# Side-chain changes in a minibinder against a Bacteroidota pyrophosphokinase

A glutamate projects from a helix of the target, with a valine one turn away and a strand running alongside. The target is 2-amino-4-hydroxy-6-hydroxymethyldihydropteridine pyrophosphokinase from Bacteroidota, and an 84-residue minibinder covers this site with its second and third helices. All structures and binding effects here are computed predictions, not laboratory measurements.

Target sequence: MLFRTVYIGVGSNLGERKAILEEGIALLERELVEIKSIKSLTESPIYETQAWGMPEGTPAFLNLVVAIETDLELEDLLKILLEVEKECGRKRSETEGYSDRTLDLDILLDGDTTLKTSDLEIPHPRLSERRFVLQPLADLDSGMVIPGSGMSVGEALEVCPKEPEVRLF

Starting binder: NEDEERYRELFRRALAFLRDFARRLLDDEEFIAQLIEYYAHQFQNLLRRLIREGITDERYIDGEIDYILRRYQDIVEHQHRRNQ

A model of the two together, with the target as the first chain:
Amino acid sequence: MLFRTVYIGVGSNLGERKAILEEGIALLERELVEIKSIKSLTESPIYETQAWGMPEGTPAFLNLVVAIETDLELEDLLKILLEVEKECGRKRSETEGYSDRTLDLDILLDGDTTLKTSDLEIPHPRLSERRFVLQPLADLDSGMVIPGSGMSVGEALEVCPKEPEVRLF
Amino acid sequence: NEDEERYRELFRRALAFLRDFARRLLDDEEFIAQLIEYYAHQFQNLLRRLIREGITDERYIDGEIDYILRRYQDIVEHQHRRNQ
Repeated sequence: MLFRTVYIGVGSNLGERKAILEEGIALLERELVEIKSIKSLTESPIYETQAWGMPEGTPAFLNLVVAIETDLELEDLLKILLEVEKECGRKRSETEGYSDRTLDLDILLDGDTTLKTSDLEIPHPRLSERRFVLQPLADLDSGMVIPGSGMSVGEALEVCPKEPEVRLF
Repeated sequence: NEDEERYRELFRRALAFLRDFARRLLDDEEFIAQLIEYYAHQFQNLLRRLIREGITDERYIDGEIDYILRRYQDIVEHQHRRNQ
């Protein structure tokens, strides 16, 4: 497969959120470098979004998007993402005793690809409705067209719901 | 321009340090070359962004370089431990 850019959503909502994100991205990068399947990794800024409907004082979500230039098939990439999520969750559980300090890694977009399997849907099914995904994605490529929508990422960001509020962290 | 030349020199020195660091811990020259190529690309991407956005704040630039170096060091140390 030729190298192309795949966009990955990265999120965490418990514990040392920024450190968890950074650890996950570093592990993903390391895995891809070791198998020679990455030419670049670019990170958006990190954003904080309130957890809608959660008790006051509950830590908000941190999210960013990474763009990776890779030649991996999406199924193989998904396997690596799941392994990274598991490893980062296992380390947190062993250290702090919490079972839900997991990192979330989601494949968002892969160029013009449209795919729906039991394990994966590309473009991510609610991408156009999620400001916390669209904002960091726009930071990386505002002009990119979302397959099946007829809108660019920038256009989708303008019309998507304004709540919950997304703030630069 | 002068900012661009300064950034290129900083990156060249960082890459030389990375090469020396990896060779002290690893024996696999092919892997070392691959790492250097990948991280040279990462530094070039940073340079393009700094120029495009007109960023000249030295603390910010140093922080970005340190972030990349930390990622590289983590990979080299991980590979070294696996070879022990």

The glutamate is target Glu29, and the valine is target Val33. Each variant is made from the best binder so far, called the incumbent.

1. Binder Phe31, on helix 2, rests against target Glu34. How would binding shift with leucine in place of Phe31? It is predicted to weaken, so the starting design stays. Leu31 keeps no lasting contact, although binder Gln79 gains a hydrogen bond to target Glu34. Leucine probably lacks the ring's reach.

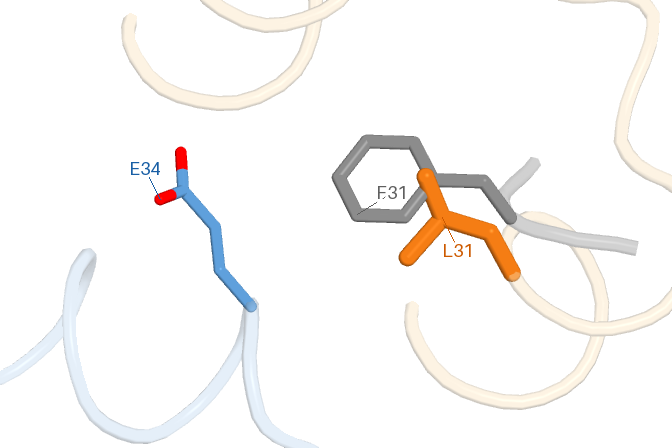
Leucine in place of Phe31, with the old side chain gray, the new one orange and target Glu34 blue. Dashes in these pictures mark polar contacts in a single prediction; the discussion ignores those that don't recur across predictions.

2. Binder His78, on helix 3, lies against target Arg30 and hydrogen-bonds to target Glu34. Is tyrosine in place of His78 a good or bad idea for binding? A bad one: predicted binding drops sharply, and the incumbent stands. The variant cannot be placed reliably on the target, so no contacts are available to explain the loss.

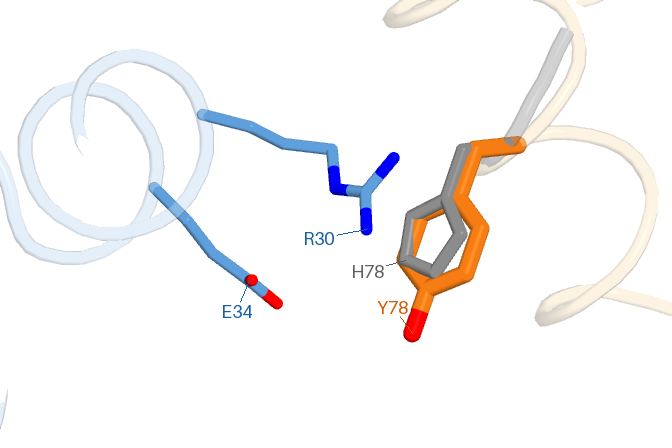
Tyrosine in place of His78, with target Arg30 and Glu34.

3. Say the binder has asparagine in place of His41, a helix 2 residue touching target Ser40. Gain, loss or no real difference? A predicted gain, and this variant becomes the incumbent. Asn41 hydrogen-bonds to the backbone of target Lys39. Its short amide seems well suited to an exposed backbone group on the strand.

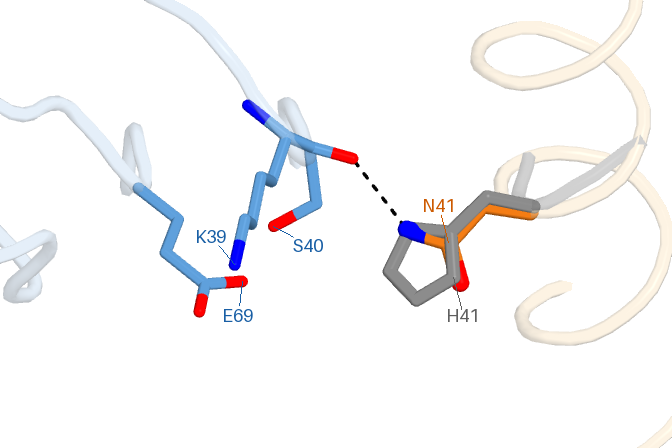
Asparagine in place of His41, with target Lys39, Ser40 and Glu69.

4. On helix 3, binder Arg71 lies across target Ile25 and Ala26 and forms salt bridges with target Glu29 and Glu43, while binder Gln79 grazes target Glu34. What happens with asparagine in place of Arg71 and glutamate in place of Gln79? Predicted binding deteriorates badly, and neither change is kept. No dependable bound arrangement emerges. Removing a positive charge and adding a negative one near glutamates could both hurt, but their effects are not separated.

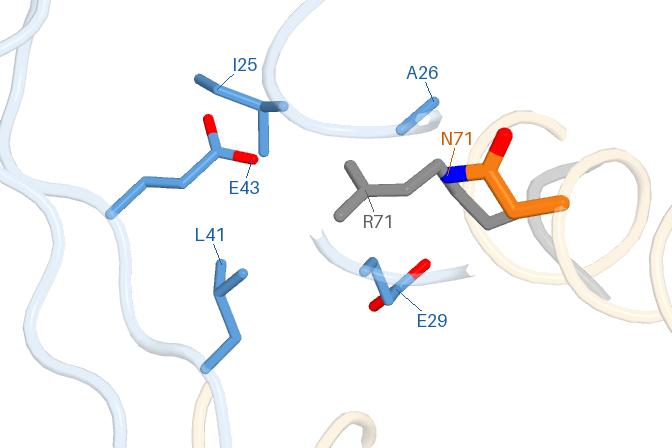
Asparagine in place of Arg71, with target Ile25, Ala26, Glu29 and Glu43.

5. On helix 3, binder Tyr67 touches and hydrogen-bonds to target Glu43, and binder Arg82 forms a salt bridge with target Glu34. Will a variant with phenylalanine in place of Tyr67 and tyrosine in place of Arg82 bind worse? Yes, far worse by prediction, so the incumbent stays. Phe67 still touches the glutamate but has no hydroxyl to offer, and Tyr82 finds no stable partner. Binder Tyr39 and Arg71 also lose some packing. Either missing polar interaction could contribute.

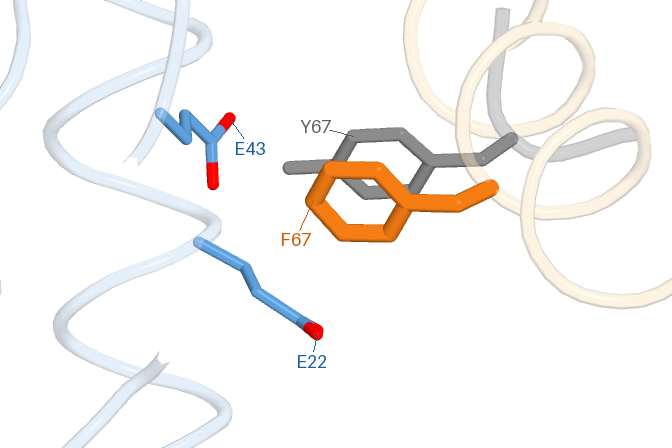
Phenylalanine in place of Tyr67, with target Glu22 and Glu43.

6. Binder Ile75, on helix 3, sits against target Arg30 and Val33. Is the version with valine in place of Ile75 a better binder than the incumbent? Yes, it is predicted to be, and it takes over. Val75 touches only target Arg30. Binder His78 regains its starting hydrogen bond to target Glu34, while binder Arg71 leaves target Ile25. The smaller side chain may let the helix settle differently.

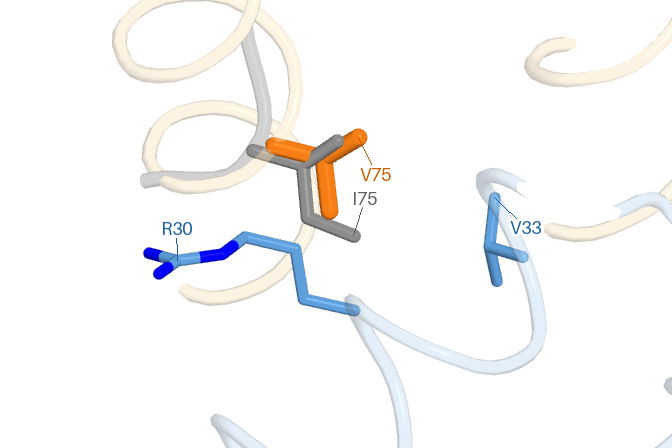
Valine in place of Ile75, with target Arg30 and Val33.

7. Binder Asn41 hydrogen-bonds to the backbone of target Lys39. How would binding shift with aspartate in place of Asn41? It is expected to weaken, so asparagine stays. Asp41 holds no consistent contact, and binder Gln42 loses its bond to the backbone of target Leu41. Aspartate has a similar shape but is charged and lacks the amide's hydrogen-bond donor, which probably matters beside this strand.

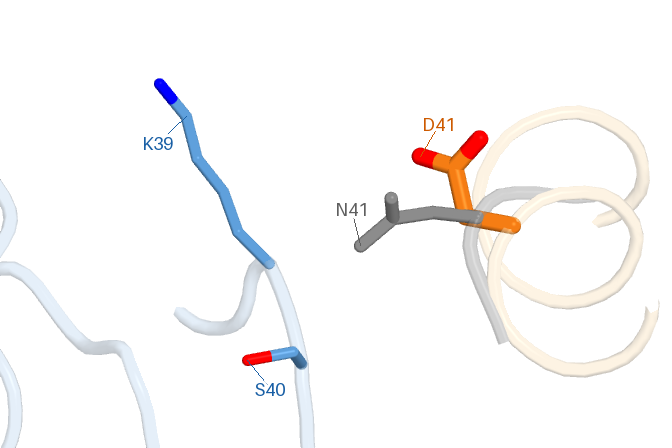
Aspartate in place of Asn41, with target Lys39 and Ser40.

8. Binder Tyr38, on helix 2, hydrogen-bonds to target Glu29 and nestles among that residue and target Val33, Ile38, Lys39 and Ser40. Is tryptophan in place of Tyr38 a good or bad idea? Bad: computed binding falls steeply, and tyrosine stays. The variant's position on the target is uncertain. Plausibly the larger ring fits poorly between helix and strand and cannot reproduce the hydroxyl's bond.

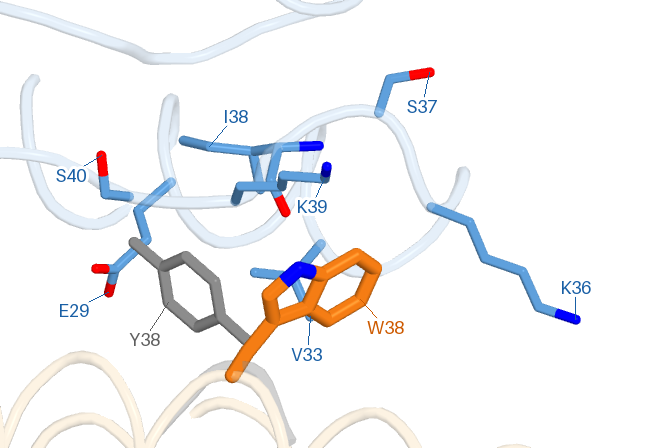
Tryptophan in place of Tyr38, laid onto the earlier design's pose, with target Glu29, Val33, Ile38, Lys39 and Ser40.

9. Say the binder has threonine in place of Arg71, which touches target Ala26 and bridges target Glu29 and Glu43. Gain, loss or no real difference? A large predicted loss, so arginine remains. Thr71 hydrogen-bonds to target Glu29, but the salt bridges vanish. Binder Tyr39 also lets go of that glutamate, and binder Gln34 loses its backbone bond to target Val33. A short, neutral side chain apparently cannot replace arginine's reach and charge.

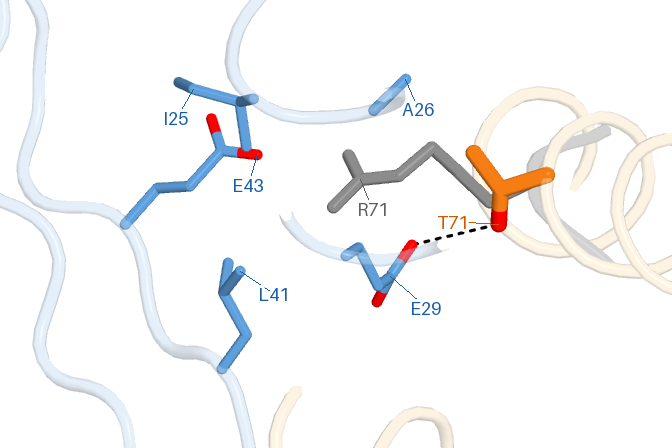
Threonine in place of Arg71, with target Ala26, Glu29 and Glu43.

10. On helix 2, binder Gln34 bonds to the backbone of target Val33 and touches target Lys36, while binder Tyr39 touches and hydrogen-bonds to target Glu29. What happens with methionine in place of Gln34 and histidine in place of Tyr39? Modelled binding deteriorates greatly, and both changes are dropped. Met34 lies against target Val33 and Lys36, His39 disengages, and binder His78 loses its bond to target Glu34. The lost tyrosine contact is a plausible cause, though neither change is isolated.

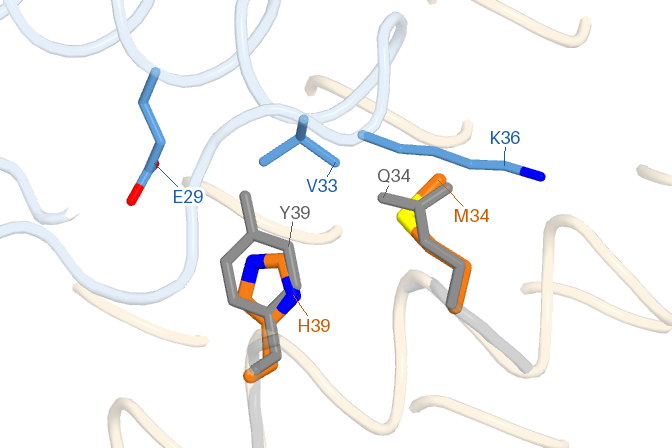
Methionine in place of Gln34 and histidine in place of Tyr39, with target Glu29, Val33 and Lys36.

11. Binder Leu35, on helix 2, only brushes target Val33, and binder Val75 rests on target Arg30. Will a variant with phenylalanine in place of Leu35 and leucine in place of Val75 bind worse? Yes, the prediction is much worse, and the incumbent holds. Phe35 presses against target Val33, but Leu75 has no regular contact, and binder Phe31 and Tyr39 lose packing. Either larger side chain might disturb how the helices sit.

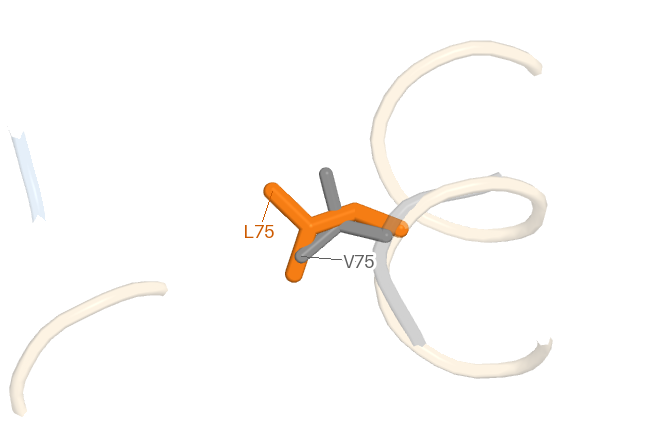
Leucine in place of Val75, with the old binder laid onto the new pose and no target residue near enough to draw.

12. Binder Gln34 still bonds to the backbone of target Val33 and touches target Lys36. Is the version with phenylalanine in place of Gln34 a better binder? Yes, by prediction, and it becomes the incumbent. Phe34 covers target Val33, Lys36 and Ile38, and binder Phe31 now reaches that valine too. Burying these nonpolar surfaces, including the lysine's carbon chain, probably outweighs the lost hydrogen bond.

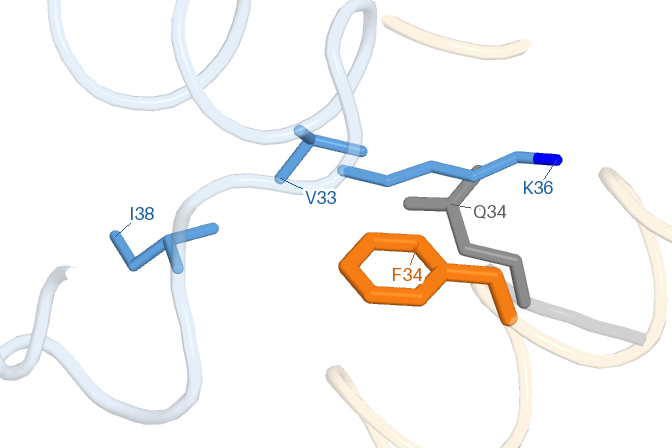
Phenylalanine in place of Gln34, with target Val33, Lys36 and Ile38.

13. On helix 3, binder Arg71 forms salt bridges with target Glu29 and Glu43, as binder Asp74 does with target Arg30. How would binding shift with glutamine in place of Arg71 and lysine in place of Asp74? It is predicted to weaken greatly, so neither is kept. Gln71 merely skims target Ala26 and Glu29, Lys74 hardly meets target Arg30, and binder Tyr39 and Tyr67 lose contacts. Both changes undo charge pairing, a likely source of the loss.

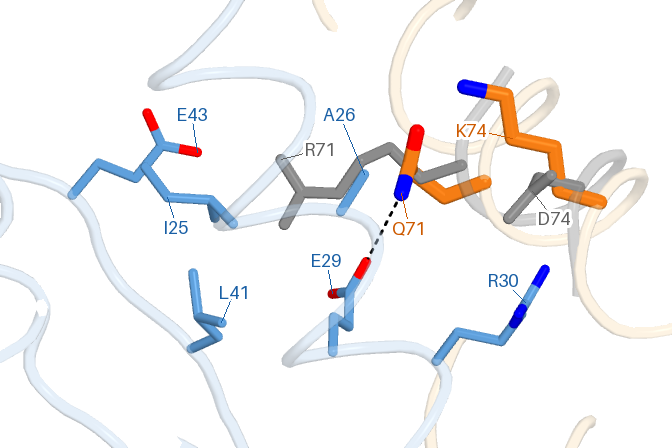
Glutamine in place of Arg71 and lysine in place of Asp74, with target Ala26, Glu29, Arg30 and Glu43.

14. Binder His78 touches target Arg30 and hydrogen-bonds to target Glu34. Is tryptophan in place of His78 a good or bad idea? Neither, really: predicted binding holds steady, and histidine stays. Trp78 still lies on target Arg30, but the hydrogen bond goes, as does binder Asp74's salt bridge. The broad ring may compensate through packing. Bulk alone therefore seems not to explain the earlier tyrosine result.

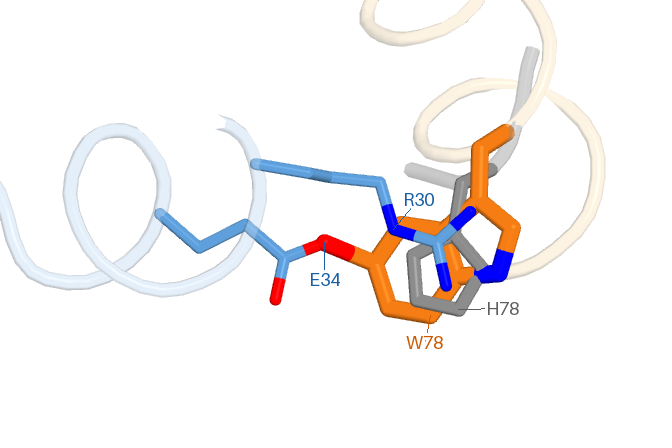
Tryptophan in place of His78, with target Arg30 and Glu34.

15. Say the binder has tryptophan in place of Gln42, a helix 2 residue bonded to the backbone of target Leu41. Gain, loss or no real difference? A large computed loss, so glutamine remains. Trp42 touches the leucine without bonding to it, and binder Phe31, Tyr39 and Arg71 each lose packing. The bulky ring may unsettle the wider interface.

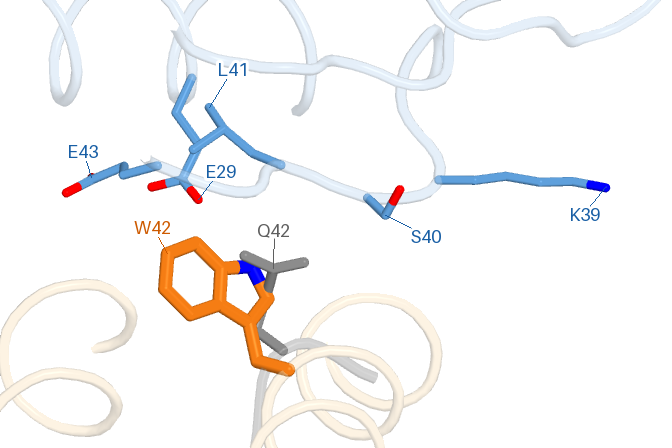
Tryptophan in place of Gln42, with target Glu29, Ser40, Leu41 and Glu43.

16. Binder Asn45, on helix 2, just reaches target Ser40. What happens with histidine in place of Asn45? Predicted binding stays about level, and the incumbent is retained. His45 makes similarly faint contact with the serine, so this position is probably too peripheral for the change to matter.

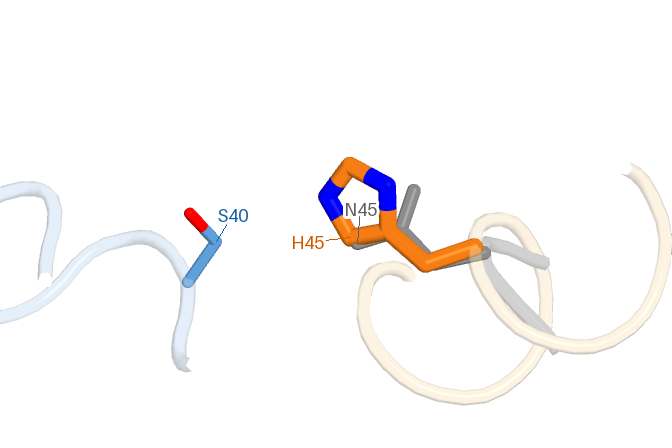
Histidine in place of Asn45, with target Ser40.

17. On helix 3, binder Tyr72 has no persistent target contact, and binder Val75 touches target Arg30. Is the version with alanine in place of Tyr72 and isoleucine in place of Val75 a better binder? Yes, it is predicted to be, and both changes are kept. Ile75 reaches target Arg30 and Val33. Binder His78 gains a hydrogen bond to that arginine, while binder Asp74 loses its salt bridge. Since valine beat isoleucine earlier, removing the tyrosine may alter what fits here, but the contacts do not settle this.

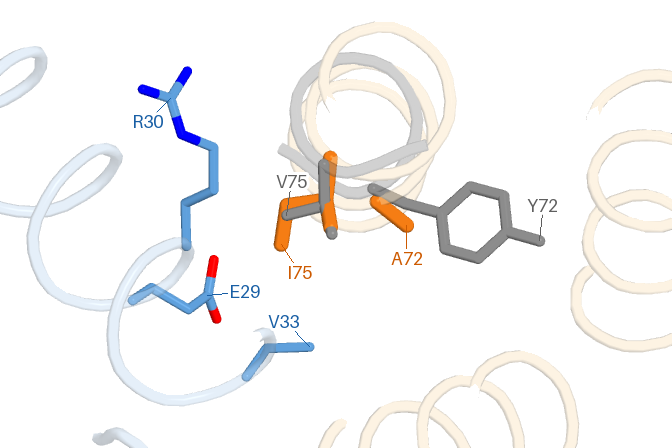
Isoleucine in place of Val75 and alanine in place of Tyr72, with target Glu29, Arg30 and Val33.

Variant 17 is the best design overall and is predicted to bind far better than the start, with a confidently modelled interface. It differs from the start by Phe34, Asn41 and Ala72, with position 75 back at isoleucine.

Final binder: NEDEERYRELFRRALAFLRDFARRLLDDEEFIAFLIEYYANQFQNLLRRLIREGITDERYIDGEIDYILRRAQDIVEHQHRRNQ

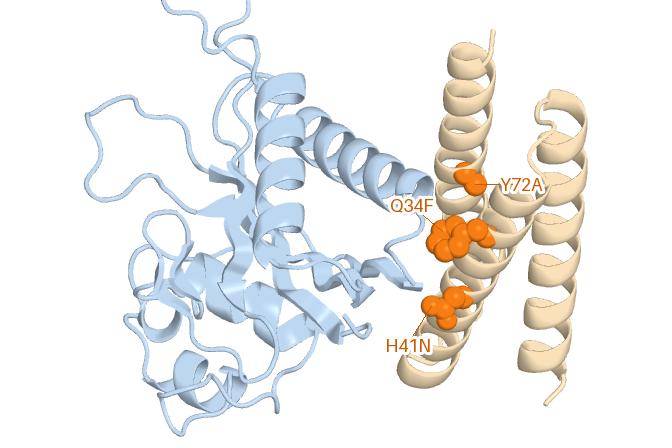
The final complex, with the target pale blue, the binder pale orange and side chains that differ from the start as orange spheres.

The predictions favor a binder that surrounds target Glu29 with hydrogen-bond donors and positive charge: tyrosines at binder positions 38 and 39, and an arginine at 71 that also reaches target Glu43. Along the target's strand, they favor neutral amides, binder Asn41 and Gln42, that bond to the backbone. Around target Val33, they favor phenylalanines at binder positions 31 and 34, with valine or isoleucine at 75 depending on its surroundings. Binder Tyr67 and Arg82 supply flanking polar contacts, though their separate worth is untested, and position 78 accepts histidine or tryptophan.

The changes to avoid in the binder, by these predictions, are removal of Arg71, tryptophan at 38 or 42, aspartate at 41, leucine at 31 and tyrosine at 78. Added bulk appears useful where it covers nonpolar target surface and leaves the polar network around target Glu29 intact.